# Fitting an antibody to a site of mixed charge and hydrophobicity

A surface that mixes carboxylates with aliphatic side chains poses a chemical conflict: covering its hydrophobic patches risks stripping water from the neighbouring charges. This largely helical site, on a Pseudomonas short-chain dehydrogenase (possibly one domain of it), presented that problem to an antibody Fv.

Target sequence: MGDVIALEGCQVVQPCEPQMDELTHVLLLEVLTSLVQMRDQETDALRHANLASVTSSLGSIISRHEPQEGA

Starting design: VH: QVQLVESGGGVVKPGGSLRVSCVVSGFAINIHATHWVRQAPGKGLEWVSSISGPLGTTNYAESVKGRFTISRDNAKNSLYLQMNSLRAEDTAVYYCARSIARAESLRALDPWGQGTLVTVSS VL: QAVVTQPPSVSGAPGQRVIISCTGSGSNSGDEIFFHWYQQLPGTAPKLLIYGNNKRPSGVPDRFSGSKSGTSASLAITGLQAEDEADYYCQSSTLSNPGVFGGGTKLTVL

All structures and binding effects here were computed, not measured, and may be mistaken. Numbering runs sequentially along each chain, not by an antibody scheme. Each step mutated the running best and was compared with it.

## 1. Heavy S52T and P54L

Heavy S52T with P54L left predicted affinity about level and was not kept. Threonine preserved serine's hydrogen bond to target E30. Leucine, like proline, lay against target V26 and L27, and traded packing on L23 and E30 for a backbone hydrogen bond to E30.

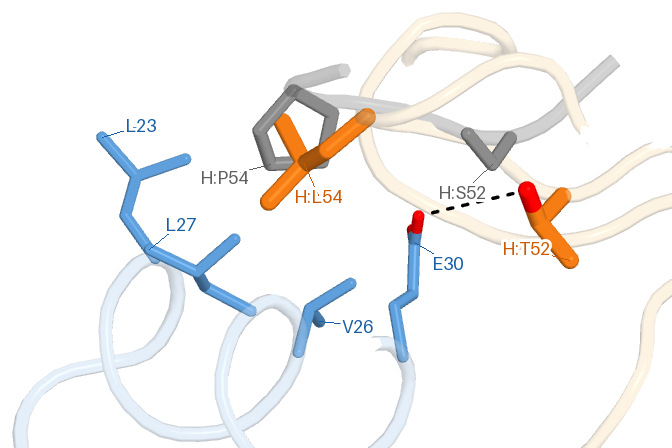
Heavy S52T and P54L by target L23, V26, L27 and E30, with old side chains gray, new ones orange and target residues blue. These views use one predicted model apiece and draw its polar contacts as dashes; the text counts only contacts that most of the models share.

## 2. Heavy L55S and light D31P

Heavy L55S and light D31P ranked about the same and were set aside. Serine replaced packing on target E30 with a hydrogen bond. Proline gave up the salt bridge to target R39, but light E32 took it over, perhaps cushioning the loss.

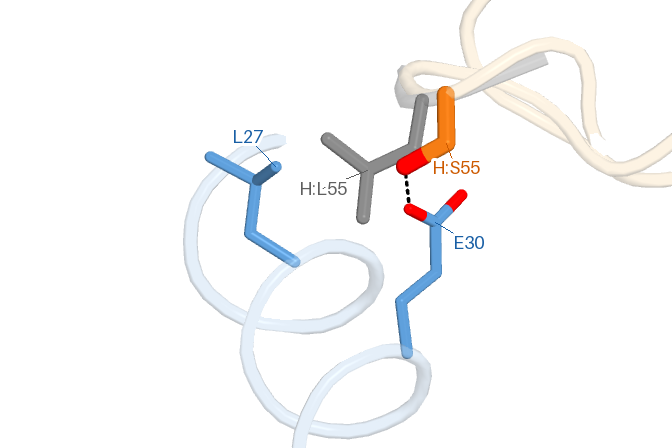
Heavy L55S near target L27 and E30.

## 3. Heavy L55F and A103N

The model saw no real change from heavy L55F with A103N, so neither stayed. Phenylalanine reached target V31, while asparagine added packing on target L29 and hydrogen bonds to S63 and the G59 backbone. Heavy G53 lost its backbone bond to target E30, possibly offsetting these gains.

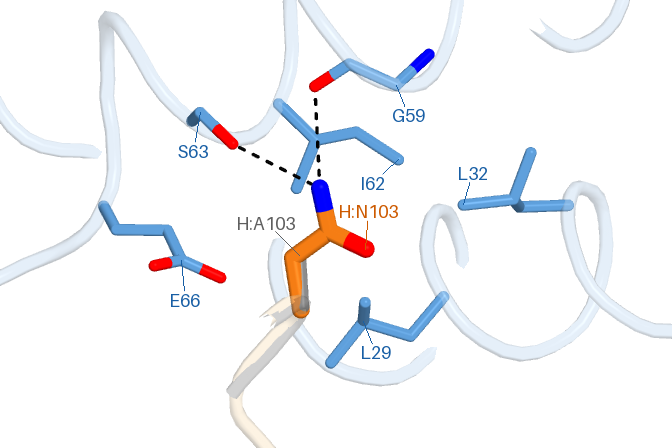
Heavy A103N among target L29, L32, G59, I62, S63 and E66.

## 4. Heavy L106Y and light Y51R

Heavy L106Y plus light Y51R scored alongside the running best without displacing it. Tyrosine rested on target L29 as leucine had. Arginine exchanged a hydrogen bond and packing at target E69 for a salt bridge, apparently an even trade.

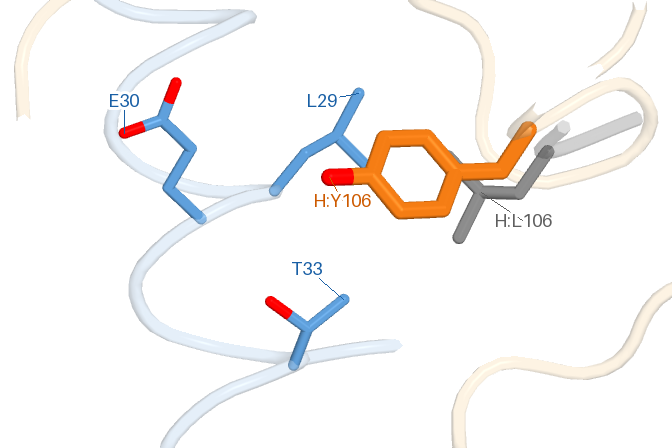
Heavy L106Y near target L29, E30 and T33.

## 5. Heavy A103L and E104R

Predicted affinity rose with heavy A103L and E104R, and both entered the running best. Leucine kept alanine's backbone bond to target E66 and added packing on L29 and S63. Arginine hydrogen-bonded to target S63, which glutamate had only grazed. Better filling and a charge suited to the acidic surroundings probably outweighed losses elsewhere, including heavy R102's salt bridge to target E66.

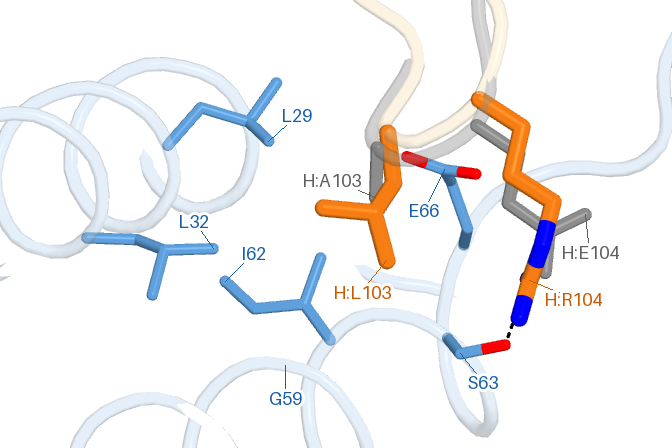
Heavy A103L and E104R among target L29, L32, G59, I62, S63 and E66.

## 6. Heavy L55F, light Y51F and L95S

Together, heavy L55F and light Y51F and L95S were predicted to impair binding, and were dropped. Serine surrendered leucine's packing on target L32 and V36, and light F51 drew away from target E69. Heavy F55 touched target V31 instead of L27. Having been tolerated in step 3, it was a weaker suspect than the light-chain mutations.

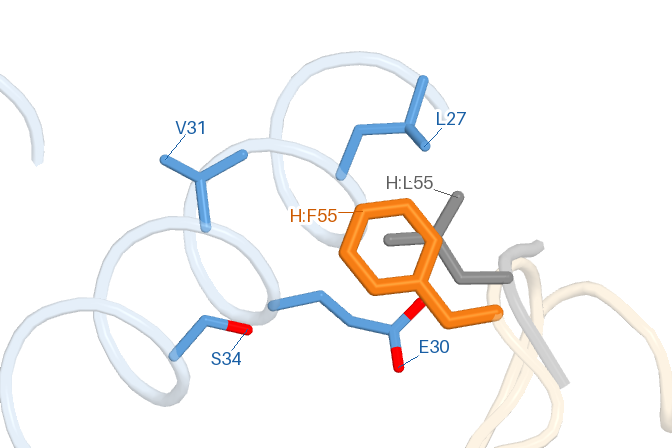
Heavy L55F near target L27, E30, V31 and S34.

## 7. Heavy R102S and light D31R

Heavy R102S with light D31R ranked lower and was discarded. Arginine had stretched across target H25, E66 and E69, whereas serine made only glancing contact. Light R31 put a positive charge beside target R39, where aspartate had formed a salt bridge. Either could have caused the decline.

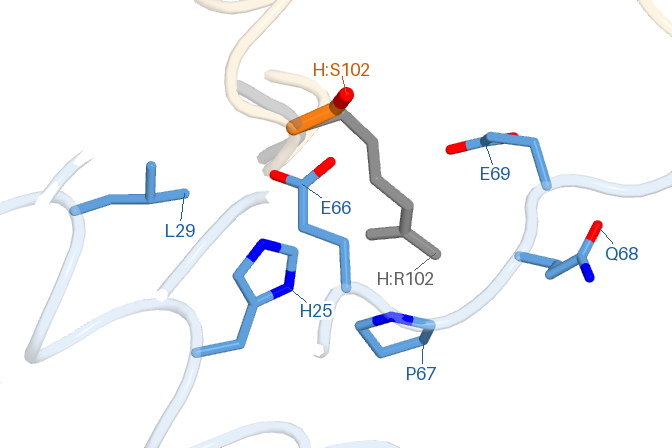
Heavy R102S near target H25, L29 and E66 through E69.

## 8. Heavy L55W and L106I

Heavy L55W and L106I made no appreciable difference to predicted binding and were not retained. Tryptophan shifted packing from target L27 to V31, and heavy G53 again lost its bond to target E30. Isoleucine made no steady contact, but heavy L106 had been marginal by then.

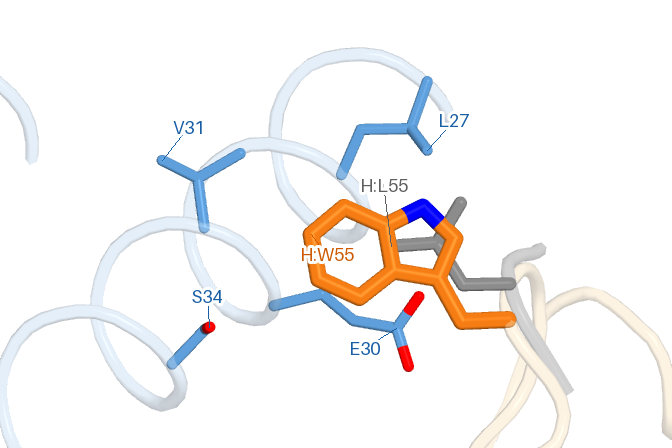
Heavy L55W near target L27, E30, V31 and S34.

## 9. Heavy A28D, S52T and P54L

Heavy A28D, S52T and P54L scored above the running best and replaced it. Leucine covered target L23, V26 and L27 and added a backbone bond to E30, though threonine lost serine's hydrogen bond there. Heavy I31 gained packing on target L23, and heavy R102 recovered its bridge to target E66. Position 28 had no steady contact before or after. The other mutations had been neutral in step 1, so the aspartate or the changed background may have mattered; the contacts could not say which.

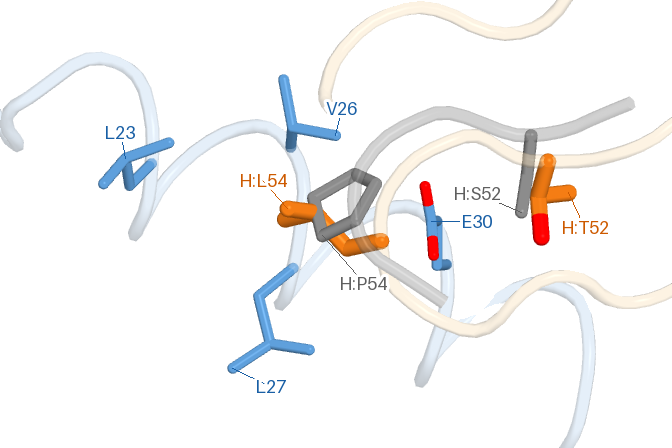
Heavy S52T and P54L by target L23, V26, L27 and E30.

## 10. Heavy R102K and light L95T

With heavy R102K and light L95T, predicted affinity fell, and the running best stood. Lysine kept the hydrogen bond to the target P67 backbone but lost the salt bridges to E66 and E69. Threonine still touched target L32 and V36. Positive charge alone seemed not to reproduce arginine's broad guanidinium group.

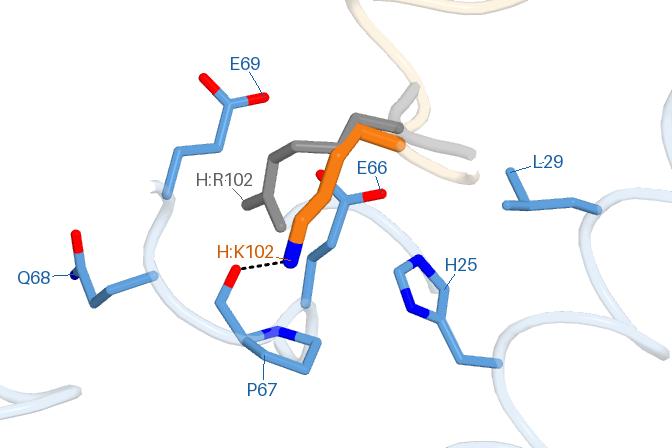
Heavy R102K near target H25, L29 and E66 through E69.

## 11. Heavy L55G and R102M

Heavy L55G with R102M was less likely to bind, by the model, and went no further. Methionine lay along target E66 and E69 but could neither pair with their charges nor hydrogen-bond to the P67 backbone. Glycine kept the backbone bond to target E30 while shedding leucine's packing on L27 and E30.

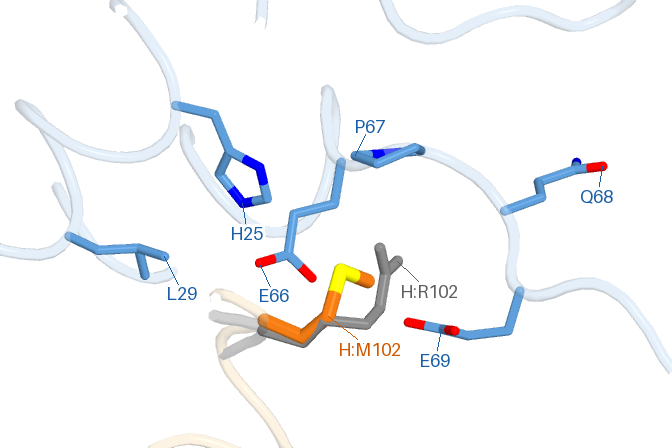
Heavy R102M near target H25, L29 and E66 through E69.

## 12. Heavy R102L and light L95M

Heavy R102L and light L95M scored below the running best and were rejected. Leucine retained only packing on target E66, while methionine preserved the contacts with target L32 and V36. The missing polar interactions of heavy R102 were the likelier cause.

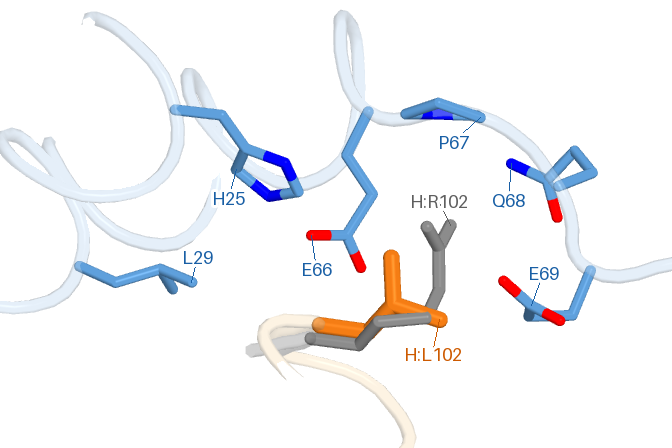
Heavy R102L near target H25, L29 and E66 through E69.

## 13. Heavy L55Y and light S29Q

Heavy L55Y with light S29Q ranked lower and was not adopted. Tyrosine moved from target L27 to V31, and glutamine gained packing on target R39 and D40 and a hydrogen bond to H48. However, heavy I31 and H32 lost contacts with target E22, and heavy L54 with target V26, suggesting that the new contacts came at the expense of existing ones.

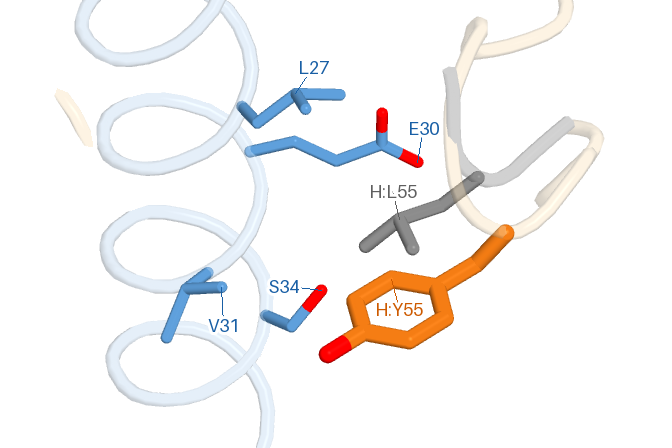
Heavy L55Y near target L27, E30, V31 and S34.

## 14. Heavy H32Y and I100R

Heavy H32Y and I100R were predicted to improve binding and became part of the running best. Tyrosine kept histidine's hydrogen bond to target E22 and added packing. Arginine packed on target E69 and formed a salt bridge, where isoleucine had made no steady contact. Heavy R102 switched its charge pairing from target E66 and E69 to E22. Engaging both acidic regions plausibly helped, though neither mutation was tested alone.

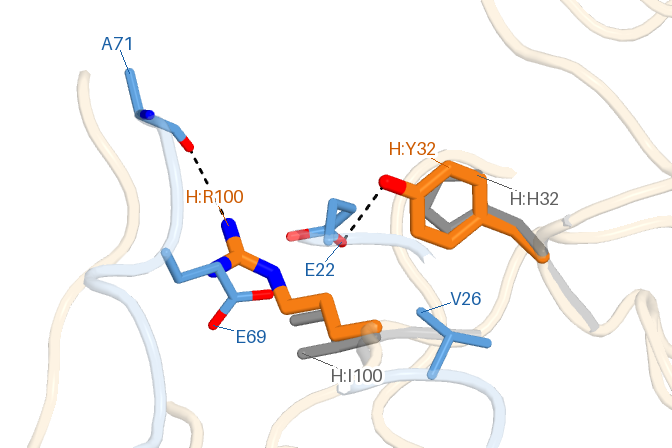
Heavy H32Y and I100R near target E22, V26, E69 and A71.

## 15. Heavy L103N, S105H and light S29Q

Predicted affinity fell sharply with heavy L103N and S105H plus light S29Q, and all were discarded. The variant could not be placed reliably, leaving its contacts unknown. Heavy L103 had nestled among target L29, I62, S63 and E66, and heavy S105 had hydrogen-bonded to target E69; light S29 was peripheral. Asparagine had been tolerated in place of alanine in step 3, so it could not simply be blamed.

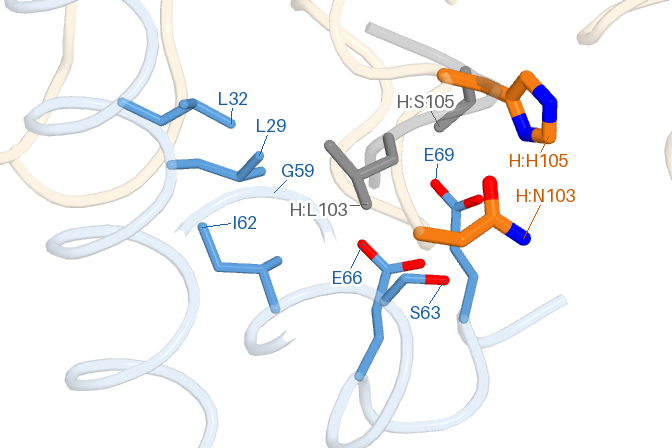
Heavy L103N and S105H, laid onto the earlier design's pose, near target L29, I62, S63, E66 and E69.

## 16. Heavy T52V, G53E and R102Q

Heavy T52V, G53E and R102Q ranked far lower and were abandoned. Valine lacked the hydroxyl that had bonded to target E30, and glutamate placed a like charge beside that residue while losing glycine's backbone bond. Glutamine forfeited the salt bridge to target E22, which heavy R100 picked up, and the bonds to the target P67 and Q68 backbone. These penalties probably compounded.

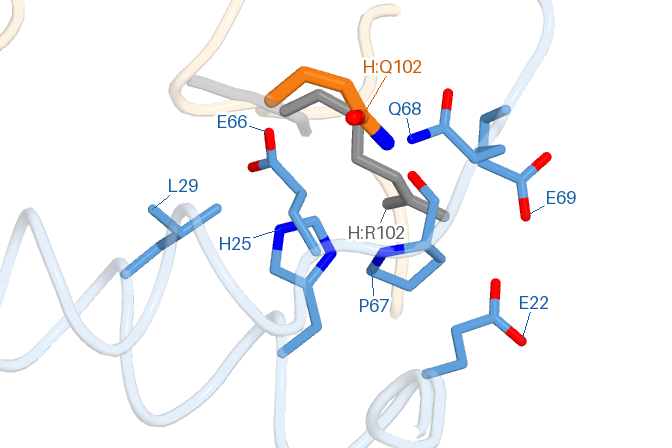
Heavy R102Q near target E22, H25, L29 and E66 through E69.

## 17. Heavy R100Y and light D31E

Heavy R100Y with light D31E was much less likely to bind, by the model, and was not kept. Glutamate maintained the bridge to target R39, but tyrosine lost arginine's hold on target E69. Heavy L103 also slipped from target I62 and E66, and heavy N59 from target Q37. Losing the arginine may have loosened the wider interface.

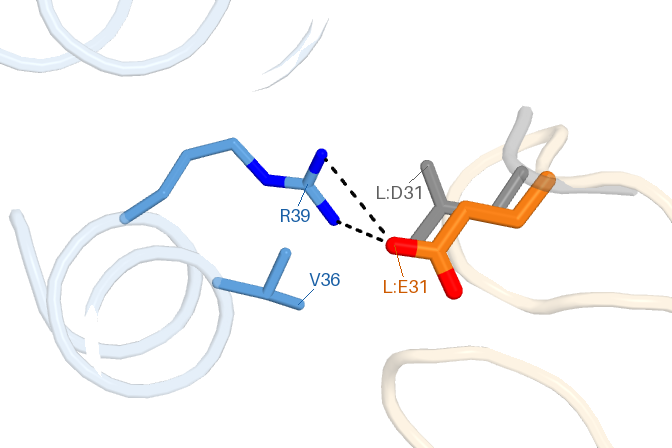
Light D31E near target V36 and R39.

## What the predictions favor

The overall best came from step 14 and carried heavy A28D, H32Y, S52T, P54L, I100R, A103L and E104R, with the light chain unchanged. It ranked far above the start, although its predicted interface was only moderately confident.

Final design: VH: QVQLVESGGGVVKPGGSLRVSCVVSGFDINIYATHWVRQAPGKGLEWVSSITGLLGTTNYAESVKGRFTISRDNAKNSLYLQMNSLRAEDTAVYYCARSRARLRSLRALDPWGQGTLVTVSS VL: QAVVTQPPSVSGAPGQRVIISCTGSGSNSGDEIFFHWYQQLPGTAPKLLIYGNNKRPSGVPDRFSGSKSGTSASLAITGLQAEDEADYYCQSSTLSNPGVFGGGTKLTVL

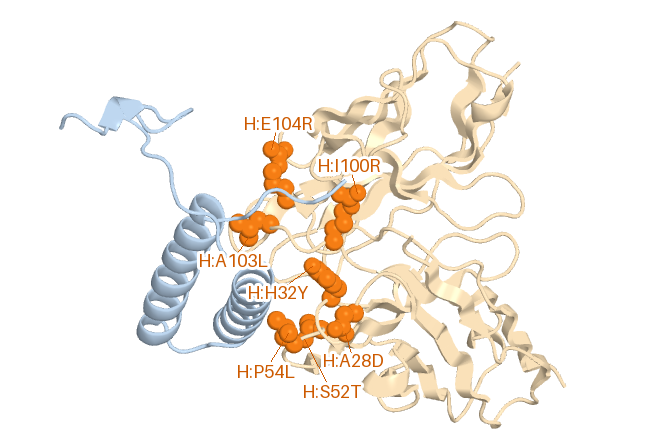
The final complex, with the target pale blue, the binder pale orange and side chains that differ from the start as orange spheres.

The predictions favored arginine at heavy 100 and 102, facing target E22 and the E66 to E69 loop. Every variant replacing either ranked lower, even with lysine at 102, though each carried other mutations too. Target E22 also accepted a hydrogen bond from heavy Y32, while target E30 suited a small hydroxyl side chain at heavy 52 and backbone donors at 53 to 55.

The hydrophobic patches were well served by leucines: heavy 54 on target V26 and L27, heavy 103 on target L29 and I62, and light 95 on target L32 and V36. Aromatics at heavy 55 brought no evident gain. The modelled results argued for keeping an acidic light-chain residue near target R39, and against placing like charges beside target E30 or R39 or trading the heavy-chain arginines for neutral side chains.